# Designing a minibinder for a molybdopterin synthase sulfur carrier subunit

The target is the molybdopterin synthase sulfur carrier subunit from Actinopolyspora.

Target sequence: MEPERNVPTSRPEHAGGAATDSPERAPSGGVRVLVRYFAGARAAAGTAEENVEVTPAEADSGVTVSDVLRQVLAAHDARLGRVVAACSFLVDGVAVRDESTPVSDGSEVDVLPPFAGG

Starting binder: SPEEEELVREAREQLELLKKAYLRGKREGVEEAKKLVLEILKNQGFEEYAERNPEIRKLVEEFLKFIEKN

Folding the sequences together gives this model.
């Protein structure tokens, strides 16, 4: 019975917010990272995951976990900050020893807090 | 209980992630990979819950056997 598709205001996509021909921005020294939150970090972040665009603290050094966390904390409140301080991390599914670990464009960072916090 | 089911589901999800992390990390060295995932397990604190929750205890025991076997 219905209609369907056709009146998509698809135009805006060209000028609009999805004007993320994003593909090109990542190479400007920054990367796009998928951050996934688990357990108490998920509750504190208010989402199970989000994409974060991150630029390195130092030109030419690449992006590290520390840079990702700085961007995440800037976009969230102190609740997430307190949880993240106790977290462990995976980068692309590999456990990392510290936050200076490099992160590539398209990488995933998993945020693993103490379970249940109690 | 819905709360217990959620805890078990979260534990299973995270332990599966740690198993995969171990397998990937082995490429750089088995001893290092074991240390890192065991440190994460400890930081997560599942041991406290394993004492009270048989399903979580089973998941933790299976994870430890997996790491030891590999």
């Amino acid at each position: 019975m219905e209609p369907e598709r056709n009146v998509p205001t698809s135009r805006p996509e060209h000028a609009g917010g999805a004007a993320t021909d994003s593909p090109e921005r990542a190479p400007s020294g920054g990367v796009r990272v998928l951050v996934r939150y688990f357990a108490g970090a998920r509750a504190a972040a208010g989402t199970a995951e989000e994409n974060v665009e991150v630029t390195p603290a130092e030109a030419d050094s690449g992006v590290t976990v520390s840079d990702v966390l700085r961007q995440v904390l800037a976009a969230h409140d102190a609740r997430l900050g307190r949880v993240v301080a106790a977290c462990s991390f995976l980068v692309d599914g590999v456990a990392v020893r510290d936050e200076s670990t490099p992160v590539s464009d398209g990488s995933e960072v998993d945020v693993l807090p103490p379970f249940a916090g109690g | 209980s819905p709360e217990e089911e959620e805890l078990v589901r979260e534990a299973r999800e995270q332990l599966e992630l740690l198993k995969k992390a171990y397998l990937r990390g082995k490429r750089e060295g088995v001893e290092e990979a074991k240390k890192l995932v065991l440190e994460i397990l400890k930081n997560q604190g599942f041991e406290e819950y394993a004492e009270r929750n048989p399903e979580i205890r089973k998941l933790v025991e299976e994870f430890l056997k997996f790491i030891e076997k590999n």

All structures and binding effects here were computed, not measured, and may be mistaken.

## The first two helices against the target's sheet and loops

L36W, in the binder's second helix, was computed to be unfavorable. Leu36 had rested against the target's Ala95 and Arg97, whereas the tryptophan variant could not be placed reliably. The large indole ring may have been hard to accommodate beside that loop.

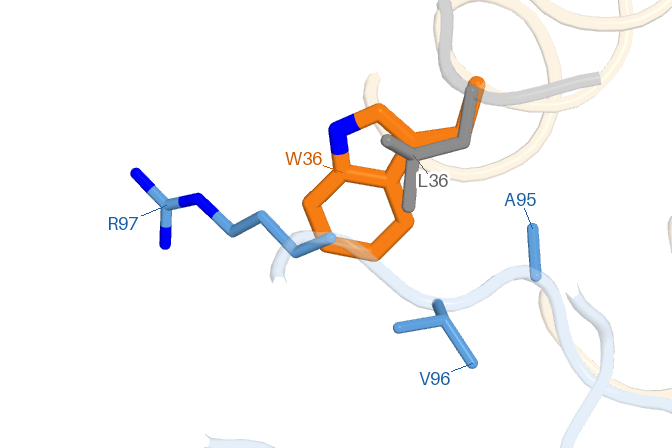
L36W beside target Ala95, Val96 and Arg97, with the old side chain gray, the new one orange and target residues blue. Throughout, dashed lines are the polar contacts of just the one model drawn; the description keeps to bonds found in a majority of the models.

With A21V, in the first helix, predicted affinity fell. The binder's Ala21 had touched target Leu90, and valine left the docking uncertain. Valine is wider near the backbone and less suited to helices, and either property could have mattered.

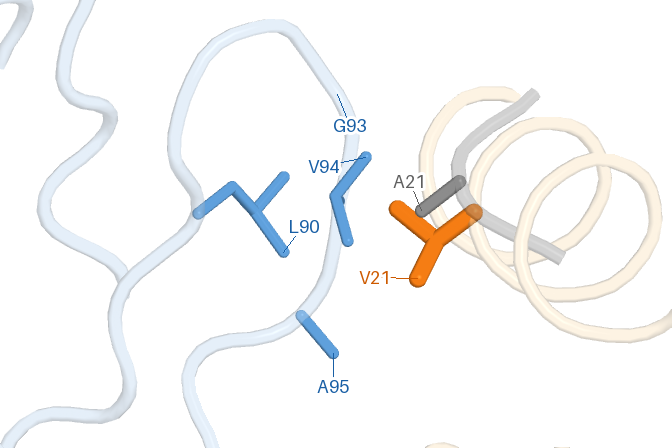
A21V near target Leu90, Val94 and Ala95.

L18F, also in the first helix, underperformed in silico. Like leucine, the phenylalanine only grazed target Leu112. Binder Gln44 gained hydrogen bonds to the backbone of target Leu112 and Pro113, while binder Gln14 left target Phe38. These mixed shifts did not clearly explain the result.

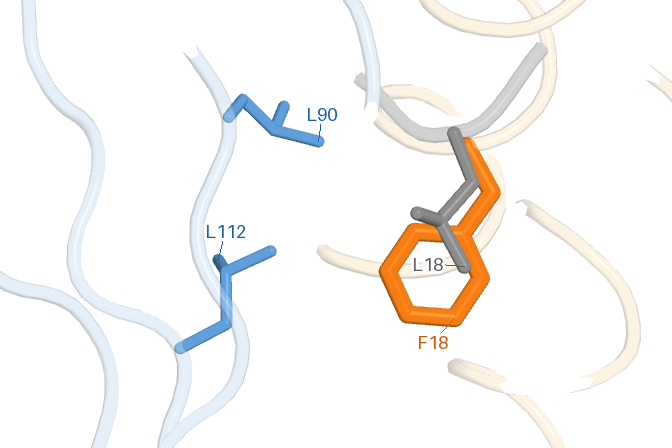
L18F with target Leu90 and Leu112.

A21Q was predicted to be very harmful. No dependable complex emerged once glutamine replaced the binder's alanine. A long polar side chain probably fitted poorly where a methyl group had met the target's hydrophobic Leu90.

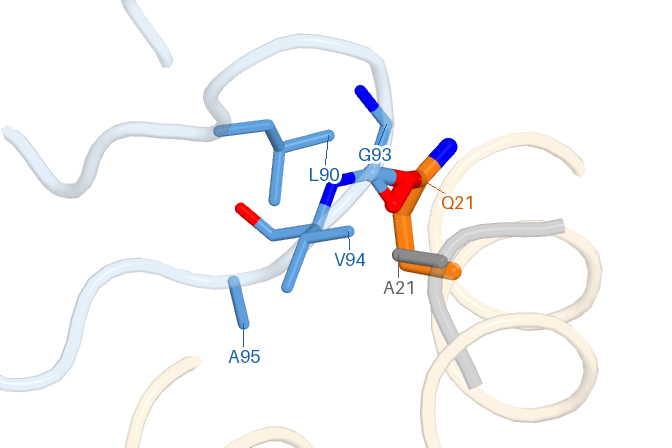
A21Q facing target Leu90, Gly93 and Val94.

A21R was also far less likely to bind, by the model, and its position on the target was unresolved. Arginine brought both length and charge to the alanine's spot against target Leu90, again suggesting a shortage of room.

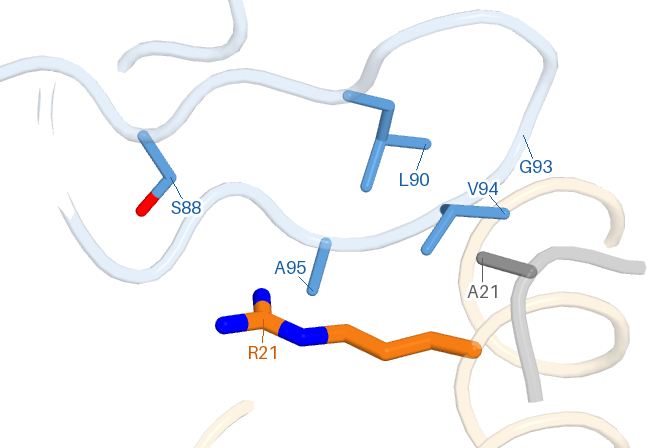
A21R among target Ser88, Leu90 and Ala95.

## Around the target's Phe115 and Phe38

Q44W, in the second helix, was predicted to be harmless but no help. Binder Gln44 had made a main-chain hydrogen bond with target Phe115. Tryptophan preserved it and added contact with target Pro114, while binder Gln14 lost touch with target Phe38. The extra nonpolar surface brought no net benefit, so the starting design remained the running best.

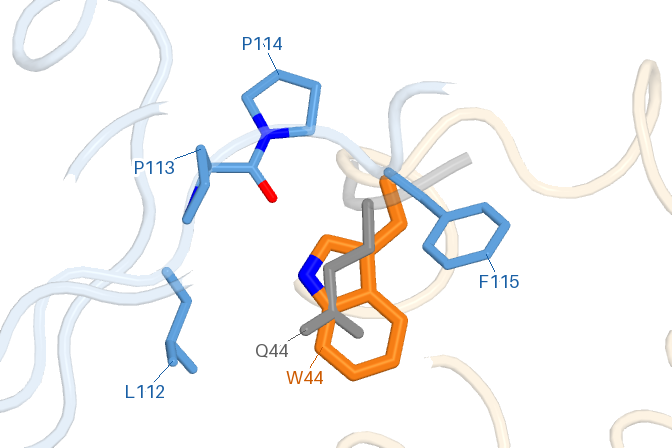
Q44W alongside target Leu112, Pro113, Pro114 and Phe115.

Predicted affinity dropped with E13G, in the first helix. Binder Glu13 had lain against target Phe38, but glycine made no lasting contact. Binder Glu10 gained a hydrogen bond to the backbone of target Ala39 and a salt bridge with target Arg42. These apparently could not offset the lost packing, or glycine's tendency to loosen a helix.

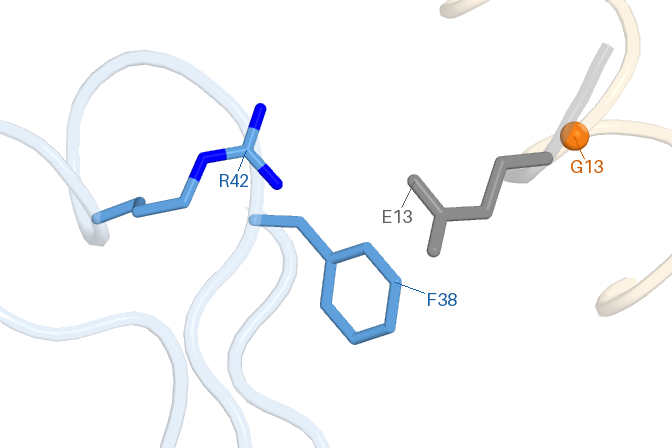
E13G near target Phe38 and Arg42.

## The Leu90 to Arg97 stretch and the Phe115 edge

A21N was computed to be strongly unfavorable. In place of alanine's contact with target Leu90, there was no trustworthy docking at all. Even a short amide seemed too much, and since the nonpolar valine had also fared worse, size looked like the shared problem.

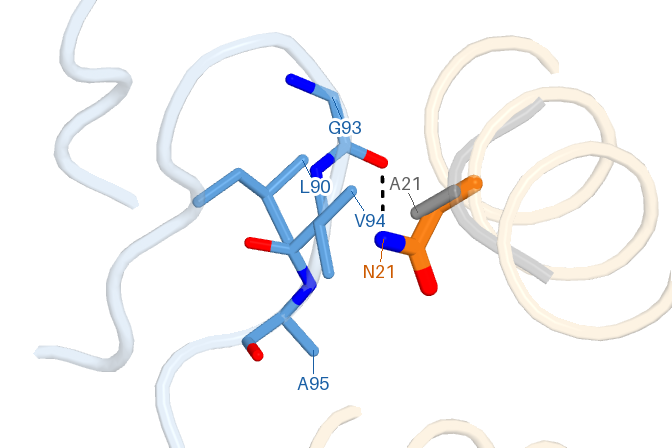
A21N with target Leu90, Gly93 and Val94.

The L36I variant was less likely to bind, by the model. Leucine's fit against target Ala95 and Arg97 gave way to an uncertain complex. Isoleucine has the same size but branches closer to the backbone, so shape may have mattered more than hydrophobicity.

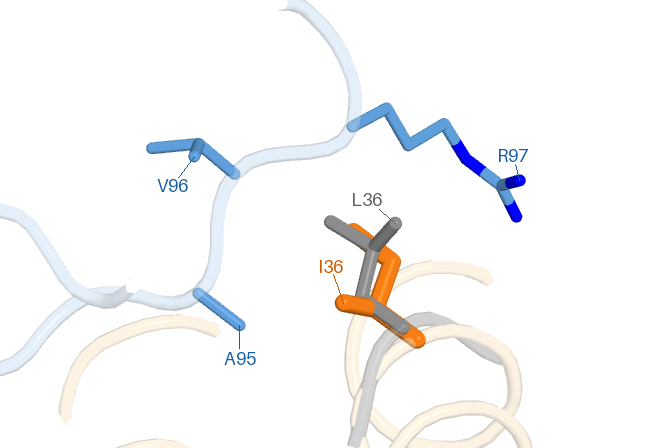
L36I next to target Ala95, Val96 and Arg97.

E10K, in the first helix, sent predicted affinity sharply down. Binder Glu10 had touched target Phe115, and the lysine variant found no convincing arrangement. Reversing the charge near target Arg42 could have introduced repulsion.

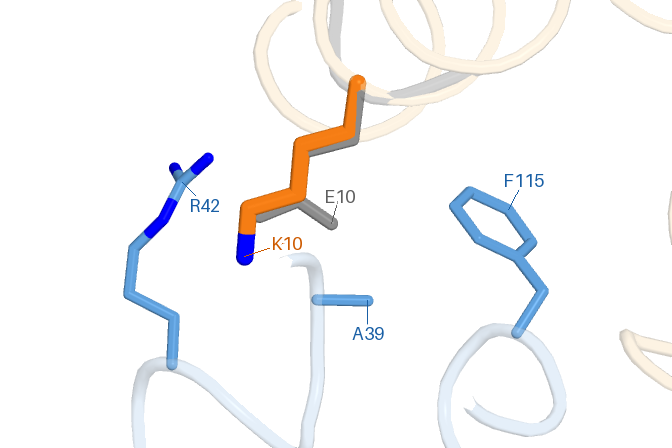
E10K overlaid on the earlier design's pose, with target Ala39, Arg42 and Phe115.

R24Q underperformed badly in silico. From the first helix, binder Arg24 had hydrogen-bonded to the backbone of target Asp92 and lain along Gly93 and Val94. With glutamine, the binding mode became unclear. The shorter, neutral side chain presumably could not hold that loop in the same way.

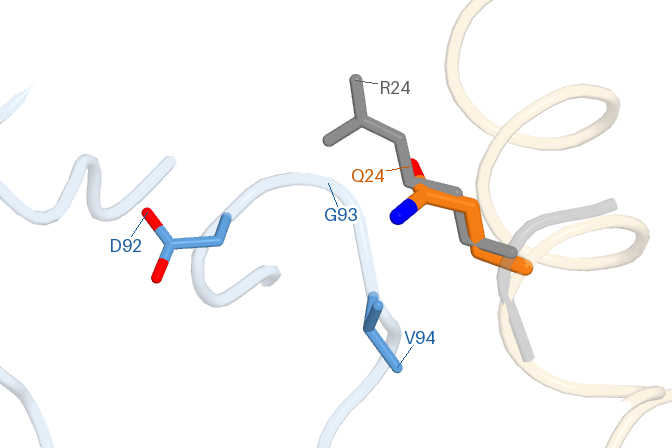
R24Q beside target Asp92, Gly93 and Val94.

G25M, one residue further along, outperformed the starting design in silico. Binder Gly25 had hardly reached target Val94, whereas methionine settled against both Val94 and Ala95, although binder Ala21 lost its contact with target Leu90. The flexible nonpolar chain plausibly covered exposed hydrophobic surface and may have steadied the helix. This variant became the running best, and Met25 was carried forward.

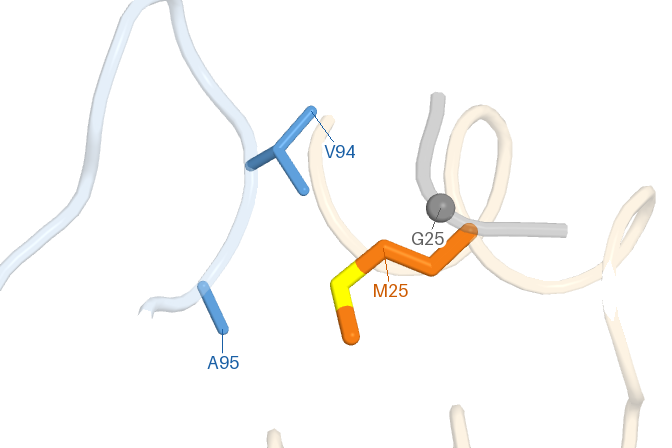
G25M against target Val94 and Ala95.

## The target's sheet and proline-rich tail

On that background, L17Y was predicted to be highly harmful. Binder Leu17, in the first helix, had leaned on target Phe38, and tyrosine left the complex poorly defined. Its rigid ring and hydroxyl may have been too much for a close-fitting site on the sheet.

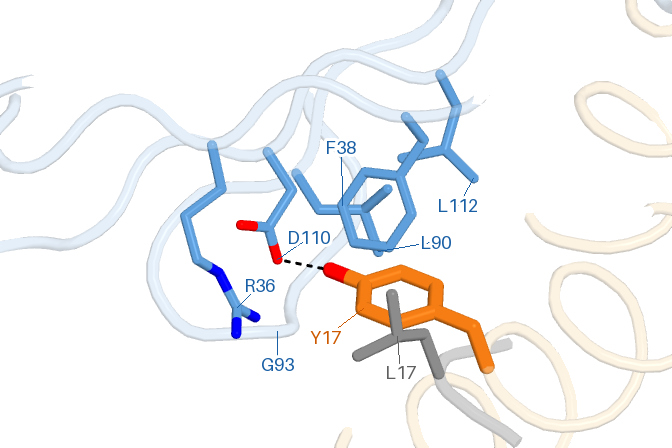
L17Y surrounded by target Phe38, Leu90, Asp110 and Leu112.

N43F made binding much less likely, by the model. In the second helix, binder Asn43 had hydrogen-bonded to target Ser88 and the backbone of Ala86. A phenylalanine side chain can make neither bond, which, along with its bulk, may explain why no reliable placement was found.

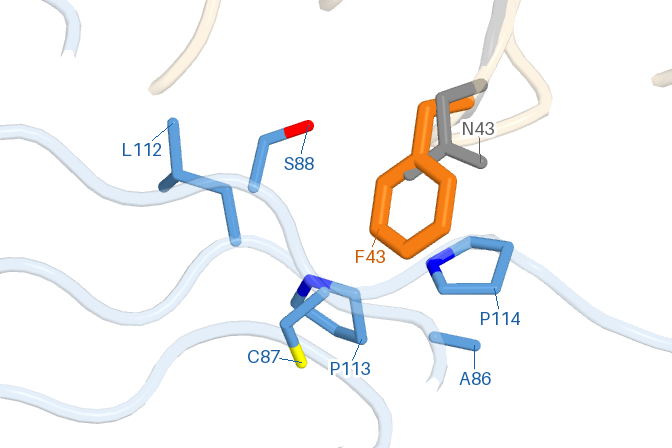
N43F superimposed on the earlier design's pose, near target Ala86, Cys87 and Ser88.

Predicted affinity fell steeply with Q14F, in the first helix. Binder Gln14 had been in contact with target Phe38, but phenylalanine produced no credible docking, let alone ring stacking. Crowding or the loss of a polar group could have been responsible.

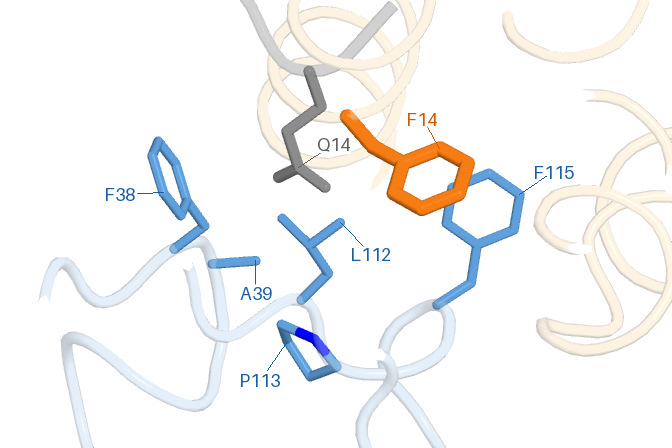
Q14F among target Phe38, Pro113 and Phe115.

Q44L outperformed the running best by a wide margin in silico. Leucine kept glutamine's main-chain bond with target Phe115 and nestled against Leu112, Pro113 and Pro114. Binder Gln14 exchanged its contact with target Phe38 for a hydrogen bond to the target's Pro113 backbone. Since tryptophan had reached Pro114 without benefit, a compact aliphatic shape seemed to suit this nonpolar patch better. The running best now carried G25M/Q44L.

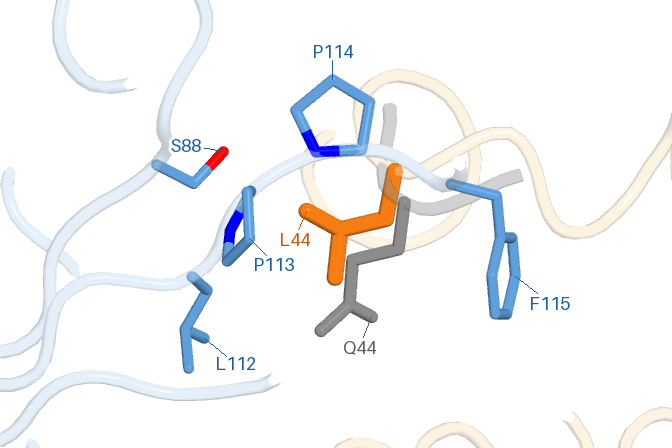
Q44L with target Leu112, Pro113, Pro114 and Phe115.

## The second helix along Ser88 and Arg97

N43D was computed to be unfavorable against the new running best. Aspartate lost asparagine's hydrogen bonds to target Ala86 and Ser88 and merely brushed Ser88 and Pro114. Elsewhere, binder Arg24 regained its bond to the target's Asp92 backbone, and binder Leu36 its contact with target Ala95. Aspartate resembles asparagine in shape but cannot donate a side-chain hydrogen bond, so both changes at this position pointed to a need for the amide.

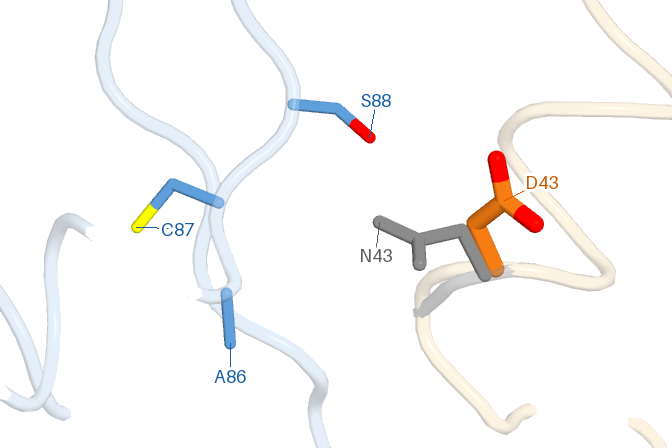
N43D beside target Ala86, Cys87 and Ser88.

With L36D, predicted affinity rose. In the running best, binder Leu36 had touched target Arg97, and aspartate kept that contact while adding a salt bridge. Binder Glu32 lost its own salt bridge to that arginine, and binder Arg24 left target Gly93, but binder Leu17 gained contact with target Leu90, Asp110 and Leu112. Unlike tryptophan or isoleucine, which had been tried on the starting design, aspartate complemented the arginine's charge, a likely reason for the difference. The change was kept.

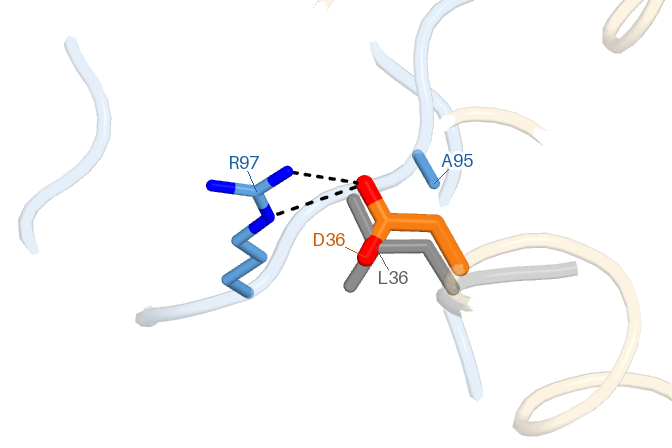
L36D with target Ala95 and Arg97.

## What the target wants from a binder

The best design overall combined G25M/L36D/Q44L. It far outperformed the starting design in silico, and its interface was modelled with confidence.

Final binder: SPEEEELVREAREQLELLKKAYLRMKREGVEEAKKDVLEILKNLGFEEYAERNPEIRKLVEEFLKFIEKN

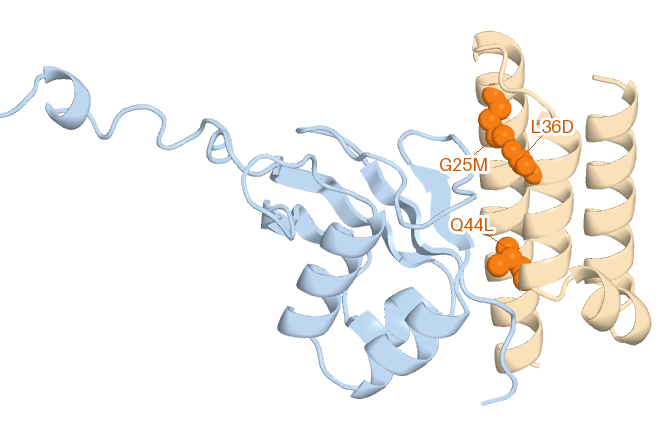
The final complex, with the target pale blue, the binder pale orange and the side chains that differ from the start as orange spheres.

The predictions favored moderately sized nonpolar side chains on the target's hydrophobic patches. Binder Leu44, the largest single gain, covered target Leu112 through Pro114. Binder Met25 covered target Val94 and Ala95, and binder Leu17 sat on the sheet at target Phe38 and Leu90. Binder Leu7, Ala11, Phe46 and Tyr49 surrounded target Phe115, and binder Ile40 met target Ser88 and Ala95, though none of those positions was varied.

Among polar residues, the predictions favored the binder's Asn43 for target Ala86 and Ser88, Gln14 for the Pro113 backbone, and Arg24 for the Asp92 backbone. Acids suited the areas near the target's arginines, with binder Asp36 pairing with Arg97, and binder Glu10 and Glu13 lying near Arg42.

The model argued against anything larger than alanine at binder position 21, lysine at 10, glycine at 13, glutamine at 24, isoleucine at 36 and aspartate at 43. Added aromatic rings were unfavorable at 14, 17, 18, 36 and 43, and only neutral at 44, so a close fit in shape and chemistry appeared to count for more than bulk.